Client: The target is a probable glucosyltransferase EpsF homolog from unclassified Geomicrobium.

Target sequence: MILVVLGTQELPFTRLLNDVNQMVEAGDINEKVIVQNGHTPAQAFQHLDAQAFFSYDEMDKLYDEAKLIISHGGTGSIITGVKKQKPVIAVPRRQEHGEHNDNHQLEIVEQFVSTGHVIGSGDLHQDVLTANEGFTPAPFTSGRDHIADMIRTFIQNKA

Starting minibinder: MIIKALKIYLDYIENDKPLTKEDIRIMYEGFIELIGSPEEVEEAFDKKSENGLGPPDVDKMNVLLSMKLQ

Backbone model:
């Protein structure tokens, strides 16, 4: 099955749900689609099995069962799938569409795409085709030593 | 309080120091100020602890910090 994750943002991400529903209708998606829709109304989308929020254990199970994850550009949702070595398509919420107060998620998605952890071309239809052809995500690695050096440098420069 | 938050976090990730509730609060507030995205920071700390805030998820927080401190 395919898991769609919209997160907990209060602004709606109807654009993503509409795109996914249309892809099911067109036959581009042939899997069962389960959606964590949060605050985005989802009842109009007949091909989507939506629930606003899942428990932590339910979400963990859904991530494990998913063959593909389609996620908004939240760091937590992305990392959860990447750490499980799942193919993740990341679709950033955009300020211009009223989906977020800024374009911060674009930066997040660009970072994960550049490191090979997720798919995120800006074209969801193409990204689903890419995932179906086989996408091997880069392994997630802890950057603890690197981040510690960055923190020290920042503290020194702020003095 | 960004610097104080960063020093507490550095000790946490390098020395495995126990975090007090006050340490967690300082990091939470300081990282919201530094990163500028309350929702991303809240998600990193929202581990369903009894007090509503637990220690930060290191993997999530390191991603946020690395993007900001570059």
């Amino acid at each position: 099955m395919i898991l769609v994750v919209l997160g907990t943002q209060e602004l709606p991400f109807t654009r993503l749900l509409n795109d996914v529903n249309q892809m099911v209708e067109a036959g581009d998606i042939n899997e069962k689609v389960i959606v964590q829709n949060g605050h985005t109304p989802a009842q109009a989308f007949q091909h989507l099995d939506a629930q606003a929020f899942f428990s932590y254990d339910e979400m963990d199970k859904l991530y494990d069962e998913a063959k593909l994850i389609i996620s908004h550009g939240g760091t937590g949702s992305i990392i959860t799938g990447v750490k499980k070595q799942k193919p993740v398509i990341a679709v950033p919420r955009r300020q211009e569409h009223g989906e977020h107060n800024d374009n911060h998620q674009l930066e997040i998605v660009e970072q994960f795409v550049s490191t090979g952890h997720v798919i995120g071309s800006g074209d969801l239809h193409q990204d689903v085709l890419t995932a179906n052809e086989g996408f091997t995500p880069a392994p997630f690695t802890s950057g603890r030593d690197h981040i510690a050096d960055m923190i020290r440098t920042f503290i020194q420069n702020k003095a | 309080m960004i610097i104080k938050a960063l020093k507490i976090y550095l000790d946490y990730i390098e020395n495995d120091k126990p975090l007090t509730k006050e340490d967690i609060r300082i990091m939470y507030e300081g990282f919201i100020e530094l990163i500028g995205s309350p929702e991303e920071v809240e998600e990193a700390f929202d581990k369903k602890s009894e007090n509503g805030l637990g220690p930060p998820d290191v993997d999530k927080m390191n991603v946020l910090l690395s993007m900001k401190l570059q």

Consultant: All structures and binding outcomes here are computed predictions, not laboratory measurements.

Client: What does V63T+S66R do in the binder's helix 4?

Consultant: The pair is predicted to be neutral, so the starting design remains the reference, our running best. T63 keeps valine's contacts with target T75, I79 and F112 but loses F140. R66 lies against target M150, as serine does.

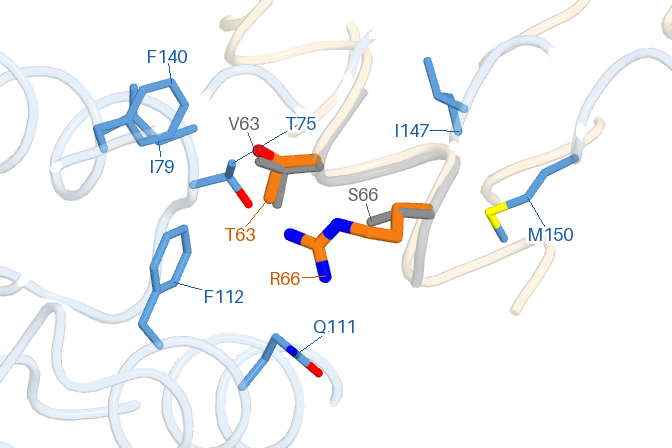
V63T+S66R near target T75, I79, F112, F140 and M150, with old side chains gray, new ones orange and target residues blue. Here and below, any dashes link polar atoms that lie close in one sampled model; the text follows the consensus of the predictions, so the two can differ.

Client: And D59N, in the same helix?

Consultant: It is predicted to weaken binding. The uncharged amide still touches target F140 and adds I79, but gives up the salt bridge to K83, a plausible cost. Binder E40 also loses its hydrogen bonds to target T75.

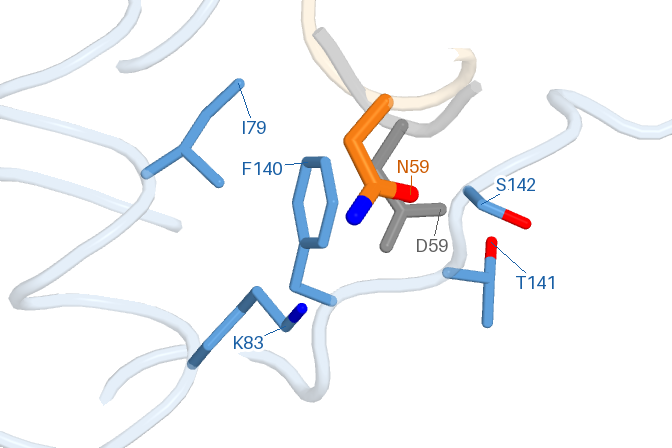
D59N beside target I79, K83 and F140.

Client: What about K60S, next door?

Consultant: This substitution is predicted to boost binding, and becomes the reference. Lysine rests against target G76 and I79, whereas serine only grazes that patch. Less bulk may let the binder settle differently: its I35, S37 and E39 gain hydrogen bonds to target H104, D102 and N101, respectively.

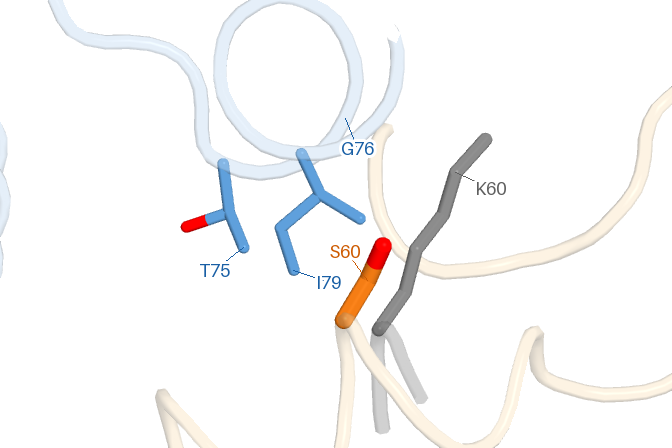
K60S facing target T75, G76 and I79.

Client: How does M67R fare, further along helix 4?

Consultant: It is predicted to be deleterious. Methionine lies across target E107, I108 and Q111. Arginine adds a salt bridge to E107 and a hydrogen bond to Q111, but binder I35 and S37 lose their new bonds, which may outweigh those gains.

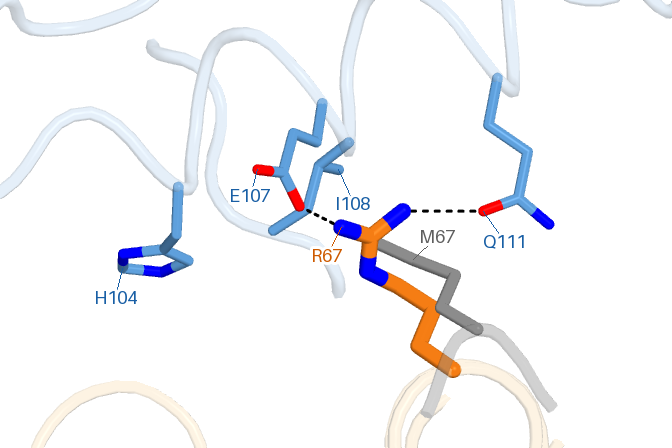
M67R with target E107, I108 and Q111.

Client: Next, L6H+S66E, in helices 1 and 4?

Consultant: Together they are predicted to be severely damaging. H6 retains leucine's contacts with target I151, F154 and I155, and E66 still meets M150. Both put greater polarity against greasy side chains, a likely penalty, though neither can be blamed individually.

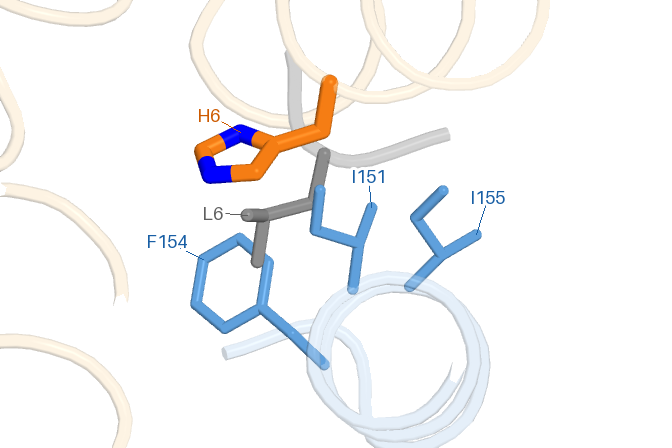
L6H against target I151, F154 and I155.

Client: What happens with E43Q+L69M, in helices 3 and 4?

Consultant: The combination is predicted to diminish binding. Binder E43 hydrogen-bonds to target Q9 and S77, while glutamine merely brushes S77. M69 keeps leucine's partners, target M150, I151 and F154. The lost bonds may matter, but the two effects cannot be separated.

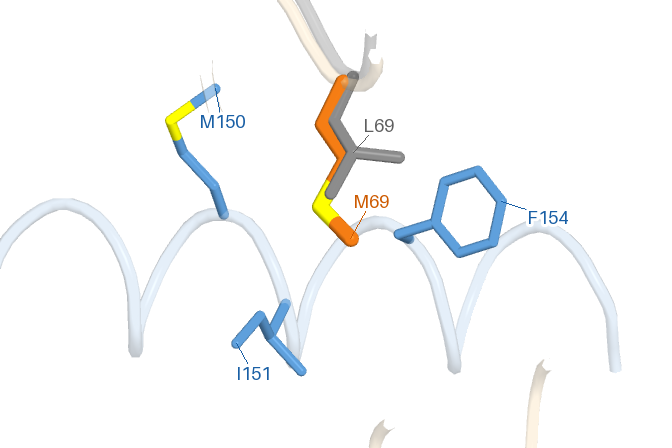
L69M beside target M150, I151 and F154.

Client: And D59N+M67I, both in helix 4?

Consultant: This round is predicted to be advantageous, and both substitutions enter the reference. N59 again forfeits the bridge to target K83, while I67 keeps methionine's partners with a branched, less flexible side chain. Binder E43, S60 and N62 gain hydrogen bonds to target T8, T75 and the S142 backbone. D59N alone is predicted to weaken binding, but that is without K60S, so I67 cannot take sole credit.

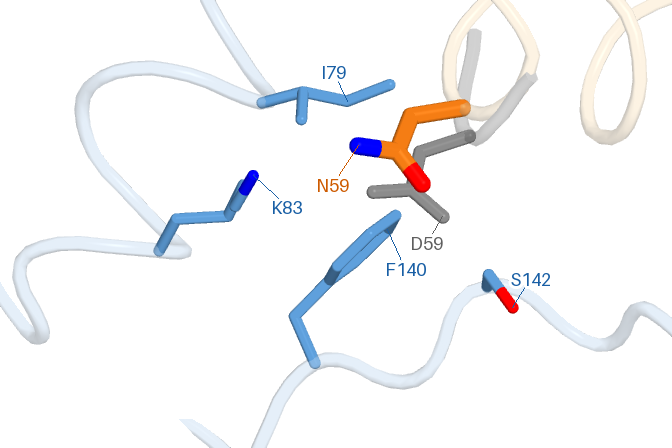
D59N near target I79, K83, F140 and S142.

Client: What does I35A do in helix 2?

Consultant: It is predicted to weaken binding sharply. The I35 backbone hydrogen-bonds to target H104, whereas alanine makes no lasting contact. Alanine has the same backbone atoms, so the larger side chain probably helps position them.

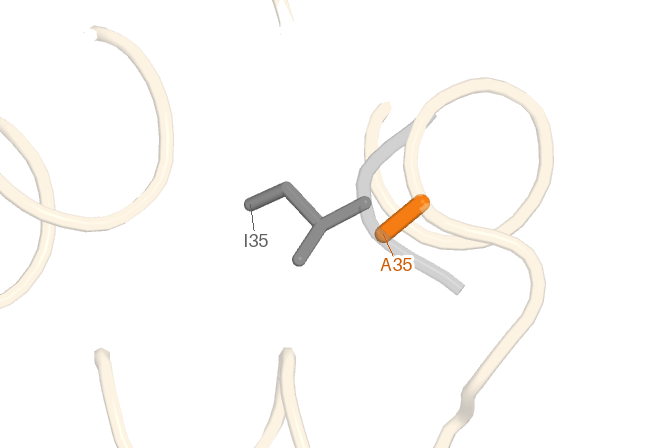
I35A in the binder.

Client: How about L6Y in helix 1?

Consultant: Tyrosine is predicted to be highly deleterious. It touches target I151, F154 and I155 just as leucine does, but binder L69 loses I151. With histidine also in a poorly faring design, this hydrophobic patch may accommodate polar rings badly.

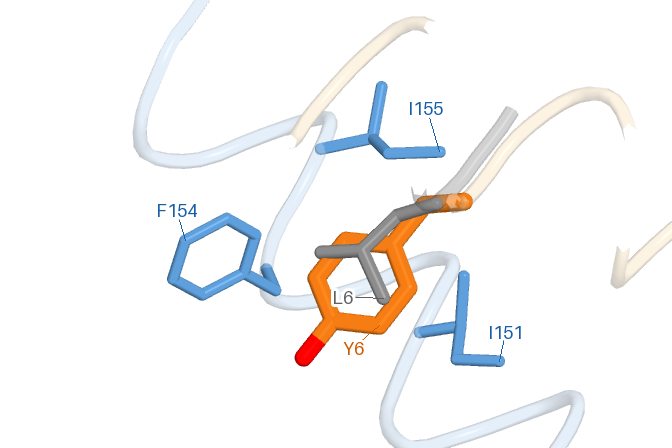
L6Y against target I151, F154 and I155.

Client: And G36N, in the loop after helix 2?

Consultant: The substitution is predicted to be damaging. Both residues only skim target D102 and H104, so the contacts offer no explanation. The loop may need glycine's backbone freedom.

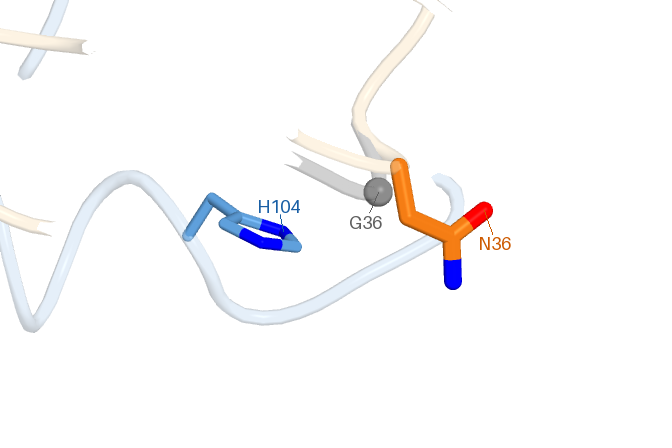
G36N near target H104.

Client: What comes of S60Q+L69V in helix 4?

Consultant: They are predicted to diminish binding greatly. Q60 trades serine's hydrogen bond to target T75 for contact with G76 and I79, much like the original lysine. The shorter V69 retains target M150 and F154 but no longer reaches I151. Either could contribute.

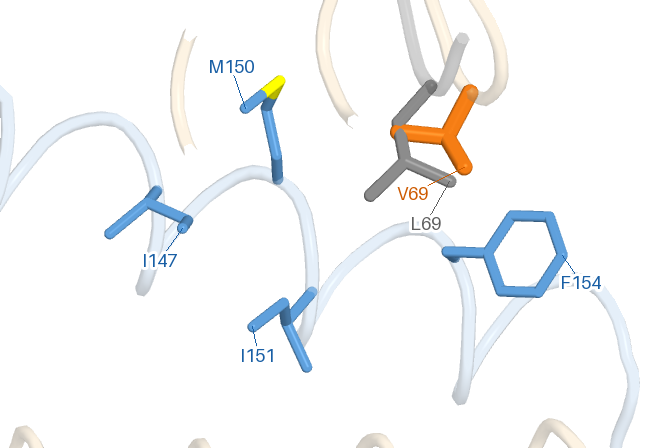
L69V with target I147, M150, I151 and F154.

Client: Then L65F, in the same helix?

Consultant: It is predicted to weaken binding substantially. Leucine touches target I147, and phenylalanine reaches I151 too. However, binder I35 and S37 lose their bonds to target H104 and D102, suggesting that the ring shifts the binder's seating.

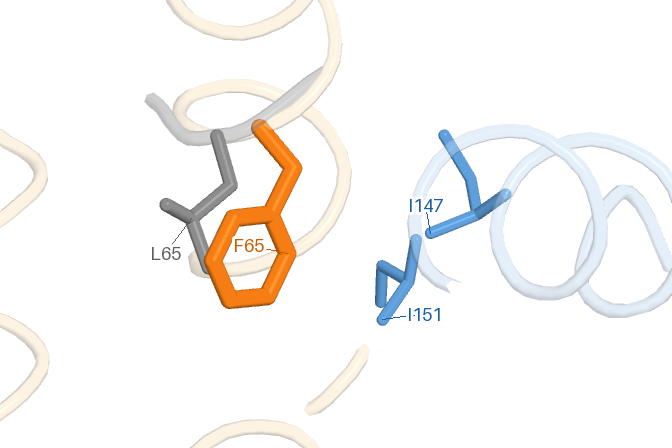
L65F beside target I147 and I151.

Client: What about S60L?

Consultant: Leucine is predicted to be very damaging. It covers target T75, G76 and I79 but cannot make serine's hydrogen bond to T75. Designs with lysine, glutamine or leucine here all trail their serine counterparts, pointing to limited room.

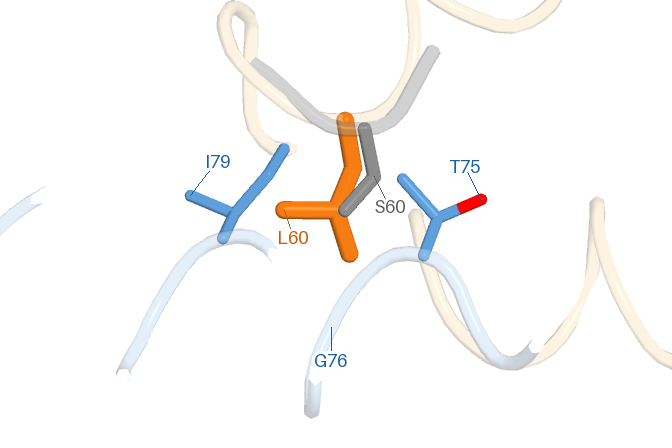
S60L facing target T75, G76 and I79.

Client: How does I35L compare, back in helix 2?

Consultant: It is predicted to diminish binding. The backbone bond to target H104 survives, and the contacts do not account for the decline. Isoleucine's particular shape may support the binder's local fold.

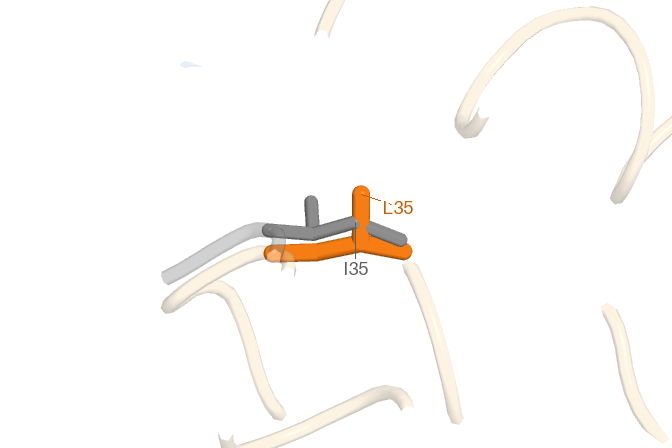
I35L in the binder.

Client: And S37R, in the adjoining loop?

Consultant: Arginine is predicted to be strongly deleterious. It replaces serine's hydrogen bond to target D102 with a salt bridge and still touches H104. Yet binder I35 and E39 lose their bonds to target H104 and N101, so its length may disrupt the surrounding network.

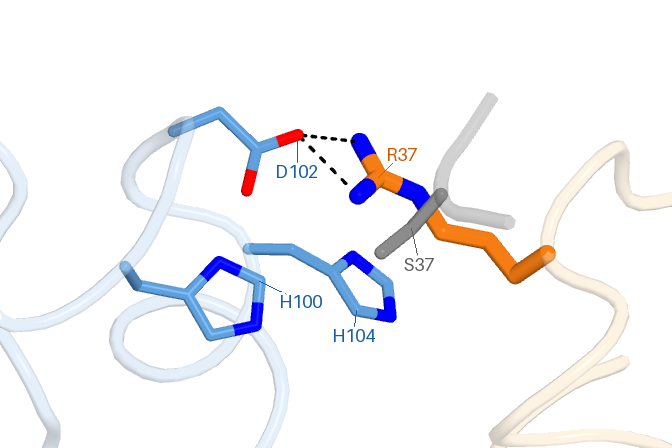
S37R near target H100, D102 and H104.

Client: What does S66T do in helix 4?

Consultant: It is predicted to strengthen binding, and joins the reference. Serine rests on target M150, while threonine lightly touches Q111, I147 and M150. Binder Q70 gains a hydrogen bond to target Q111, so the added methyl may subtly reposition the helix end.

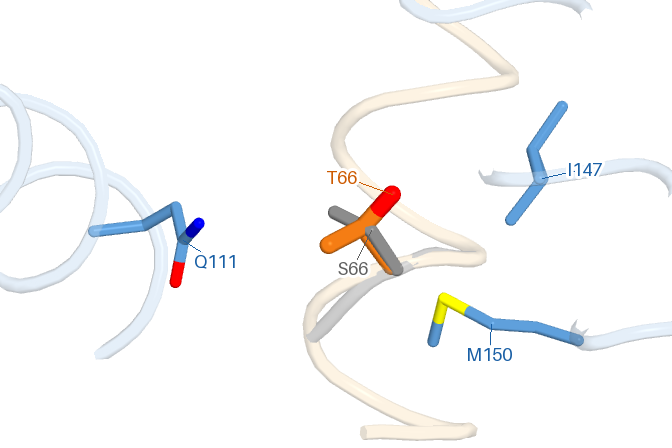
S66T among target Q111, I147 and M150.

Client: And L34A, in helix 2?

Consultant: That is predicted to weaken binding, so it is not kept. Leucine just grazes target F154, and alanine has no stable contact. Binder I35 and S37 lose their hydrogen bonds to the target, suggesting that L34 braces this segment.

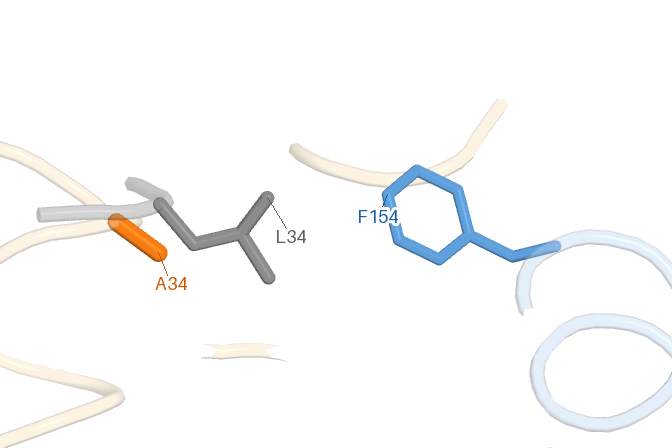
L34A near target F154.

Client: Which design comes out best overall?

Consultant: The one carrying D59N+K60S+S66T+M67I, predicted to bind far better than the start, with a confidently modelled interface.

Its sequence: MIIKALKIYLDYIENDKPLTKEDIRIMYEGFIELIGSPEEVEEAFDKKSENGLGPPDVNSMNVLLTIKLQ

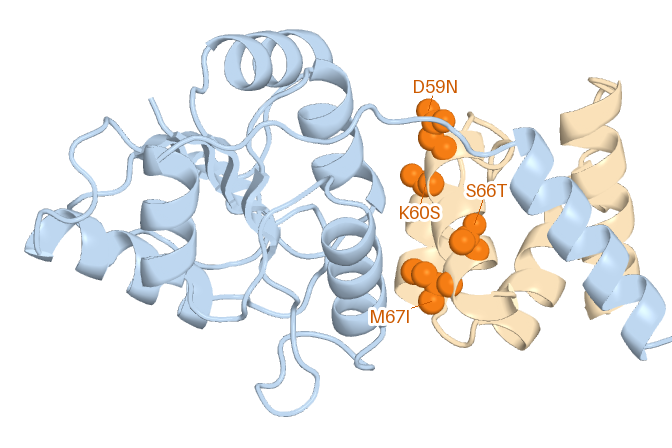
The final complex, with the target pale blue, the binder pale orange and side chains differing from the start as orange spheres.

Client: What does this target want from a binder?

Consultant: The predictions favor hydrophobic coverage of the target helix bearing I147, M150, I151, F154 and I155. Binder I2, I3, Y9 and L10 contribute, with leucines preferred at 6 and 65 and retained at 69. Binder E14 pairs with target R152 at the edge.

On helix 4, they favor a small serine at 60 bonding to target T75, threonine at 66, and a nonpolar residue at 67 against target I108, with isoleucine accompanied by N59. Binder V63 and L64 add contacts around target T75.

They also favor a polar network with target H100 to Q105, made by the binder's I35 backbone, S37, E39 and E40, and apparently supported by L34 and G36. Avoid bulk at 37 and 60, rings at 6 and 65, and trimming 34 or 35. Arginine at 37 or 67 gains a salt bridge yet is predicted to weaken binding, so judge each new contact alongside those it displaces.